Reading a nanobody interface on acylphosphatase

The target is acylphosphatase from Lactobacillaceae, a small enzyme that hydrolyzes acyl phosphates. The site combines a helical surface, neighboring loops and part of a strand.

Target sequence: MRKEIYLYGDTSFGGAKYFAQQNAMTLNLTGLSKKDKEKIIIEVQGPESTLDKYLKKVSKGSPFFKVTKVESKDIDEVSKEKTFAIK

Starting nanobody (VHH): EVQLVESGGGLVQAGGSLRLSCAASGFLSSGNFMYWYRQAPGKEREWVAAIASSGITKYADSVKGRFTISRDNSKNTVYLQMNSLKPEDTAVYYCNVLDILSESFSVEYWGQGTQVTVSS

Structure prediction before any mutation:
Amino acid sequence: MRKEIYLYGDTSFGGAKYFAQQNAMTLNLTGLSKKDKEKIIIEVQGPESTLDKYLKKVSKGSPFFKVTKVESKDIDEVSKEKTFAIK
Amino acid sequence: EVQLVESGGGLVQAGGSLRLSCAASGFLSSGNFMYWYRQAPGKEREWVAAIASSGITKYADSVKGRFTISRDNSKNTVYLQMNSLKPEDTAVYYCNVLDILSESFSVEYWGQGTQVTVSS
Repeated sequence: MRKEIYLYGDTSFGGAKYFAQQNAMTLNLTGLSKKDKEKIIIEVQGPESTLDKYLKKVSKGSPFFKVTKVESKDIDEVSKEKTFAIK
Repeated sequence: EVQLVESGGGLVQAGGSLRLSCAASGFLSSGNFMYWYRQAPGKEREWVAAIASSGITKYADSVKGRFTISRDNSKNTVYLQMNSLKPEDTAVYYCNVLDILSESFSVEYWGQGTQVTVSS
């Protein structure tokens, strides 16, 4: 399963993409993160139950990325993805 | 491999002060974020303070005005000056580092913790 997640918040400190990456790596998930204005866009792929845990973890944010709004949807899987990339 | 070692914990009277240190043994990149967390008995681990390699700081509301986070980039060391300590500050304090190794890769490290006990 693959999800697209939008995390809205203050992205000015530059750490939010790496926060998304570390949470995915800890859960052995693949995908990508990228910054788009006032949000971080995450695509994350793995087992559904693990994706649910991931979504809950990242929705809480971090000290340098306070999340004010979260949106998610299911999207098509990507074959042969082995990493969590920063875009 | 980087290891984080906390020090400076101990027993102190309410109203007193302690200074915690956390030194990274090993190589950190020039871009990183350093954090203090704490965990009291029977409670979840909670964030206390954070400092970016740029020097920008953030604090939990419960410690604002009493605690000061600082860092020495030449020693890869983060400090937590804790003033006006209260019994509710009693916890194990943990150091945490998010090290940005490249535009596409990061690593997270945790220390073993240091006990702070504030008696009334």

Numbering is sequential along each chain, rather than an antibody scheme. On the target, helices supply G15, Y18, F19, Q21, Q22, N23, T26 and K60, loops supply F13, G14, S62, P63 and F64, and a strand supplies I86.

Every structure and every effect on binding here is computed, not measured. Each trial makes substitutions in the template, the best binder so far. The first template is the starting nanobody, which has no reliably predicted pose.

1. Q: What does F33->L do in CDR1? A: It ranks worse. Neither version settles convincingly on the target, so contacts cannot explain the difference. F33 stays.

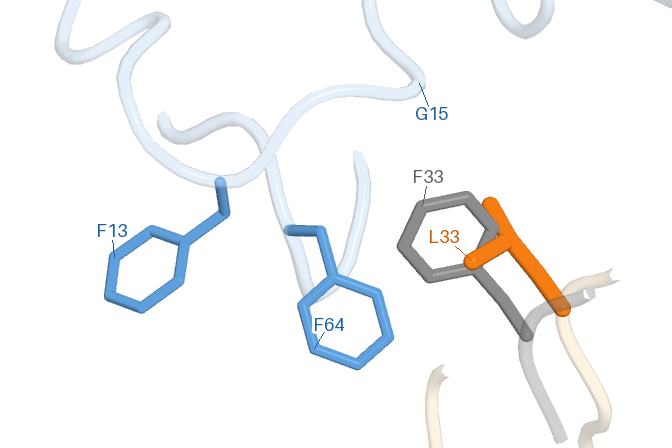
F33->L near target F13, G15 and F64, with the old side chain gray, the new one orange and target residues blue. Throughout, dashed lines are the polar contacts of just the one model drawn; the text follows the consensus of the predictions, so the two can differ.

2. Q: What follows from V107->A in CDR3? A: A predicted gain, and a new template. A credible pose appears, with A107 just brushing target Q22. So faint a contact explains little; perhaps removing valine's branch lets the loop settle.

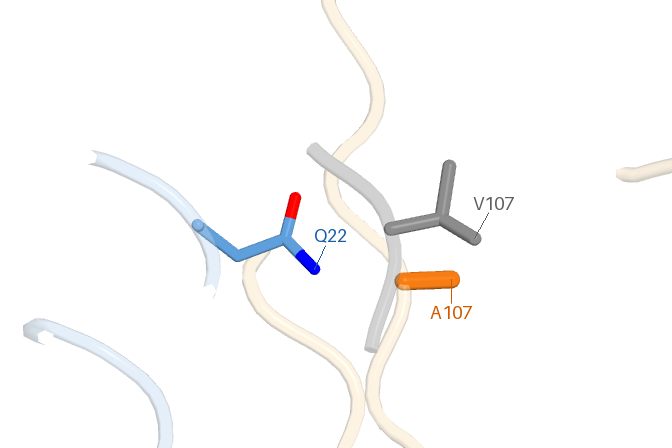
V107->A beside target Q22.

3. Q: How does L98->I fare in CDR3? A: The modelled interface deteriorates sharply. L98 rests against target Y18, whereas the isoleucine variant has no dependable pose. The side chains are isomers, so shape probably matters: isoleucine branches closer to the backbone.

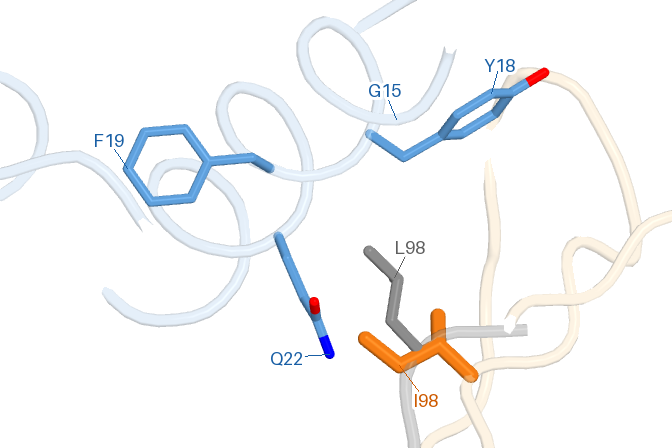
L98->I with target G15, Y18, F19 and Q22.

4. Q: What about E108->F, also in CDR3? A: It ranks far worse. E108 lies against target Q22, and exchanging its acidic side chain for a ring leaves the placement uncertain. The template keeps glutamate.

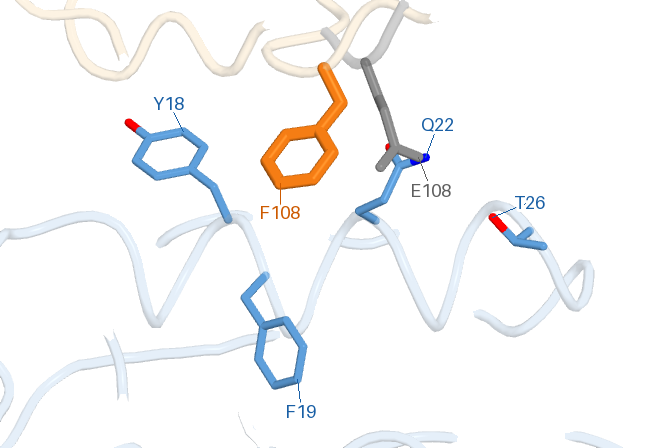
E108->F with target Y18, F19, Q22 and T26.

5. Q: What comes of F105->L + S106->G + E108->F, all in CDR3? A: A large predicted loss. In the template, F105 grazes target Y18 and Q21, E108 meets Q22, and S106 leans on Y18 while hydrogen bonding to Q21 and Q22. The variant has no reliable pose, and no single substitution can be blamed.

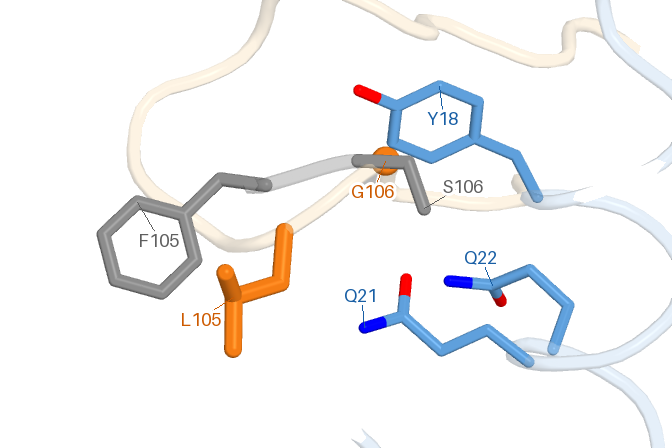
S106->G and F105->L near target Y18, Q21 and Q22.

6. Q: And S104->N + F105->L + E108->W, in the same loop? A: This ranks far worse. S104 and F105 touch the target lightly around Q21, and E108 sits against Q22. With the replacements the pose becomes uncertain. Tryptophan's bulk may contribute, but it is not tested alone.

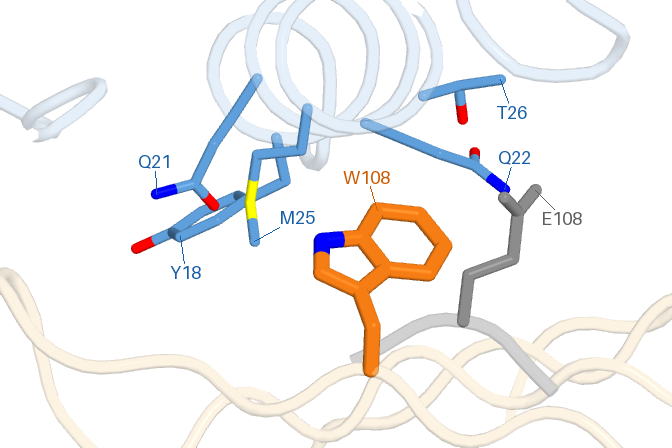
E108->W with target Y18, Q21, Q22, M25 and T26.

7. Q: What happens with G31->K + S106->G + E108->F, spanning CDR1 and CDR3? A: The modelled interface improves, and all three enter the template. G31 has no lasting contact, whereas K31 just reaches target F13 and G14. G106 gives up serine's packing on target Y18 but hydrogen bonds to Q21 and Q22 through backbone. F108 keeps the packing on Q22, adds a backbone hydrogen bond there and extends to N23. Since E108->F alone ranks far worse in trial 4, its effect appears to depend on its companions.

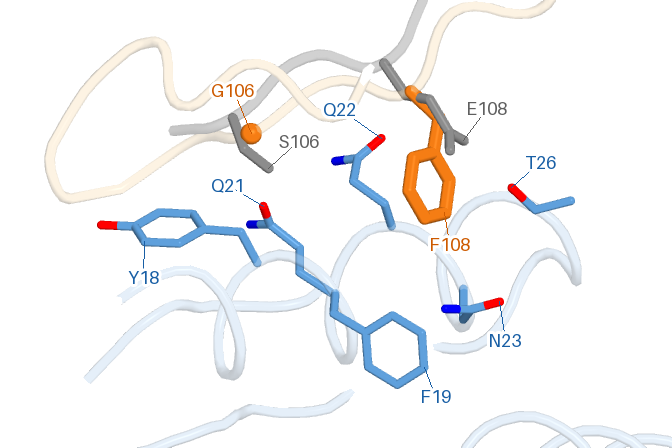
S106->G and E108->F with target Y18, F19, Q21, Q22, N23 and T26.

8. Q: What does the reversal F108->E do? A: It brings a large predicted loss. Without the ring against target Q22 and N23, no trustworthy pose remains. This isolates F108 as important alongside K31 and G106, plausibly because its flat face covers those amide side chains.

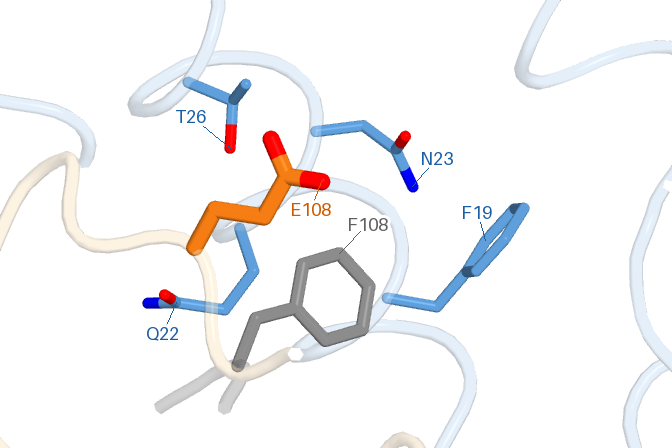
F108->E with target F19, Q22, N23 and T26, the variant laid onto the earlier design's pose.

9. Q: How does A52->Y + F105->Y + F108->Y fare, across CDR2 and CDR3? A: It ranks far worse, and the binder docks differently. A52 nestles against target F64, but Y52 only skims M25 and T26. Y105 has no persistent contact. Y108 leaves Q22 and N23 for F13 and F64, hydrogen bonding to the F64 backbone. New contacts need not mean a better interface.

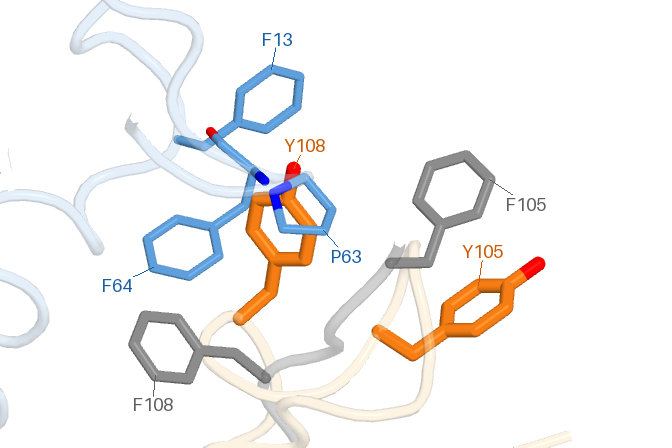
F108->Y and F105->Y with target F13, P63 and F64, the old binder laid onto the new pose.

10. Q: What results from A50->G + A107->W + F108->L, in CDR2 and CDR3? A: The modelled interface deteriorates greatly. A50 packs against target P63 and F64, which glycine hardly reaches. W107, for all its size, still only brushes Q22. L108 keeps the packing on Q22 but loses the hydrogen bond and N23. Thinner packing at both patches is a likely cause, though the effects cannot be separated.

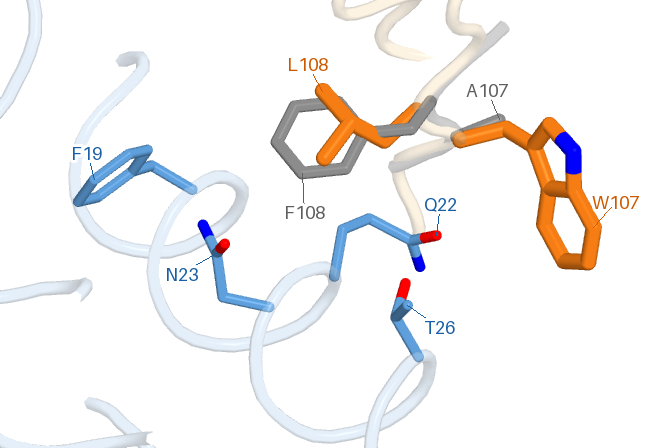
F108->L and A107->W with target F19, Q22, N23 and T26.

11. Q: What is the effect of I51->L in CDR2? A: A large predicted loss, with no dependable pose. I51 only grazes target F64, so direct contact is a poor explanation. It may instead support the loop that positions its neighbors A50 and A52.

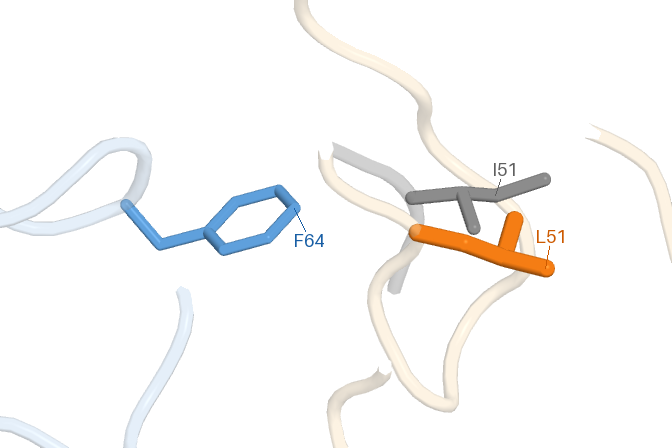
I51->L near target F64.

12. Q: What does F108->Y do by itself? A: It ranks far worse. Tyrosine preserves the packing and backbone hydrogen bond with target Q22, but no longer packs against N23. The added hydroxyl may keep the ring from seating as phenylalanine does.

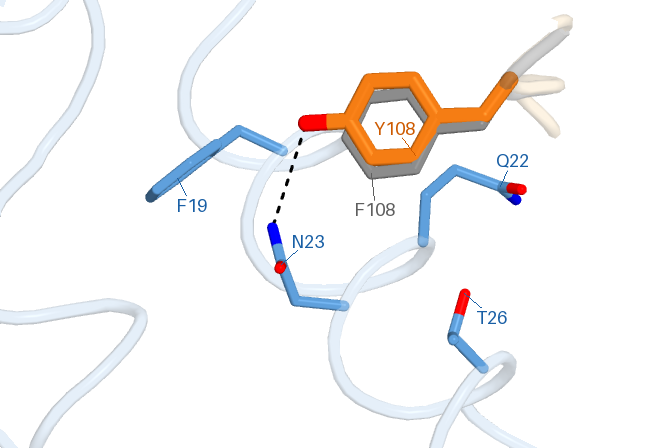
F108->Y with target F19, Q22, N23 and T26.

13. Q: What about F33->V in CDR1? A: The modelled interface deteriorates markedly, leaving the pose uncertain. F33 lies against target F13, G15 and F64. Valine probably cannot span this aromatic patch, and leucine's result in trial 1 also fits a preference for the ring.

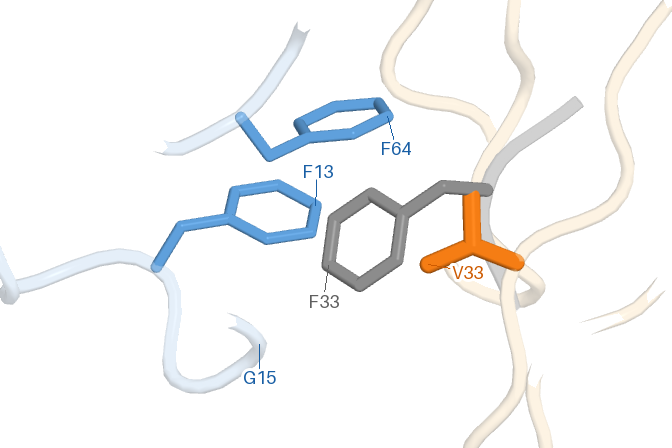
F33->V with target F13, G15 and F64.

14. Q: How does F105->L fare alone? A: It ranks better and joins the template. Like phenylalanine, leucine lightly touches target Y18 and Q21, but it also reaches Q22 and I86, perhaps because it fits more flexibly. This design differs from the far worse one in trial 5 only by K31, so that lysine matters to the prediction here.

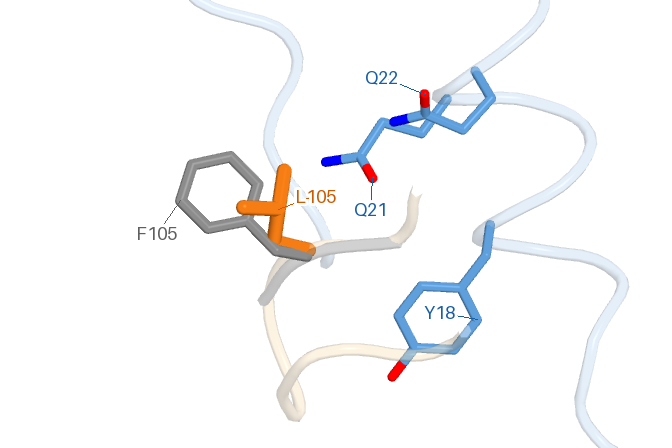
F105->L with target Y18, Q21 and Q22.

15. Q: What follows from A52->G in CDR2? A: A large predicted loss. Alanine's methyl group presses on target F64, and without it no convincing pose is found. Glycine may both leave a gap and loosen the loop.

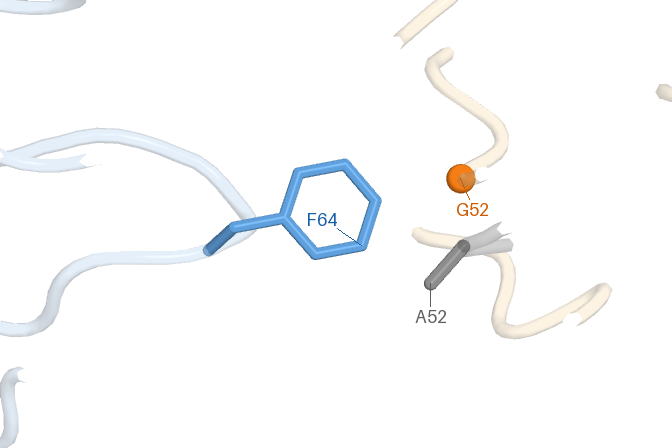
A52->G beside target F64.

16. Q: What does F108->Y do with L105 present? A: It again ranks far worse. Y108 still packs against target Q22, but loses both the backbone hydrogen bond and the packing on N23. The N23 contact is thus missing in both trials of tyrosine alone.

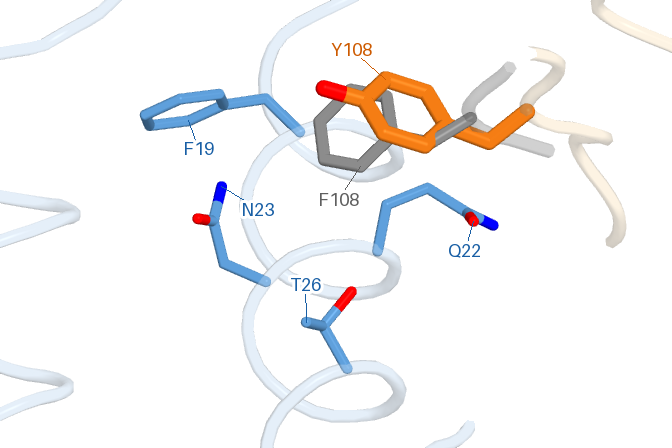
F108->Y with target F19, Q22, N23 and T26.

17. Q: What comes of A52->T + I100->V + G106->R, in CDR2 and CDR3? A: A large predicted loss, without a reliable pose. In the template, A52 meets target F64, I100 meets Y18, and the G106 backbone bonds to Q21 and Q22. Threonine and arginine could crowd their sites, and valine could fall short, but none is isolated.

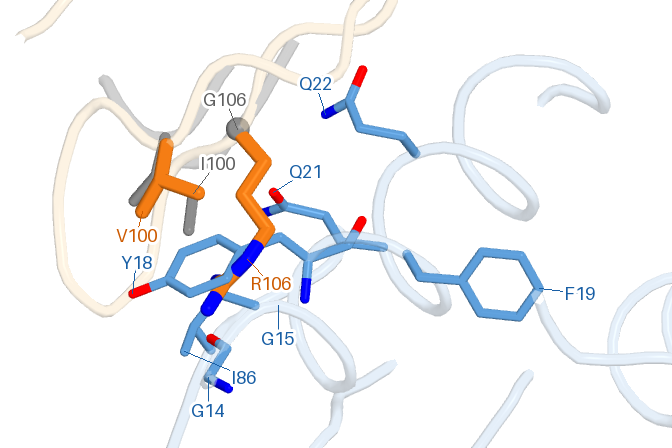
G106->R and I100->V with target G14, G15, Y18, F19, Q21, Q22 and I86, the variant laid onto the earlier design's pose.

The best design is that of trial 14, carrying G31->K + F105->L + S106->G + V107->A + E108->F. It ranks far better than the start, with moderate confidence in its predicted interface.

Final sequence: EVQLVESGGGLVQAGGSLRLSCAASGFLSSKNFMYWYRQAPGKEREWVAAIASSGITKYADSVKGRFTISRDNSKNTVYLQMNSLKPEDTAVYYCNVLDILSESLGAFYWGQGTQVTVSS

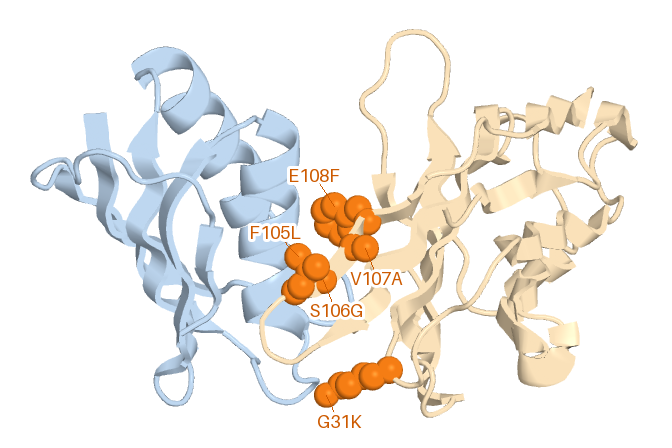
The final complex, target pale blue and binder pale orange, with side chains that differ from the start as orange spheres.

What does this target want from a binder? At its F13, P63 and F64 loops, the predictions favor an aromatic ring at binder position 33, alanines at 50 and 52, and I51 beside them. They also favor lysine at 31, which in the final model hydrogen bonds to the target F13 backbone. Binder Y35, W47, I56 and K58 add packing in this region, and framework E44 forms a salt bridge with target K60, though none of these is varied.

Along the target helix, the predictions favor hydrophobic packing from binder L98 on Y18 and F19, with I100 also on Y18. Binder S102, E103, S104 and G106 make backbone hydrogen bonds to target Y18, Q21 or Q22, so loop shape probably counts as much as side chains. Leucine is preferred at 105 and a small alanine at 107. With K31 and G106 present, position 108 favors phenylalanine against target Q22 and N23.

The predictions argue against smaller aliphatic residues at 33, glycine at 52, swapping leucine and isoleucine at 51 or 98, and tyrosine or glutamate at 108 in this setting. They also caution against judging a substitution in only one background.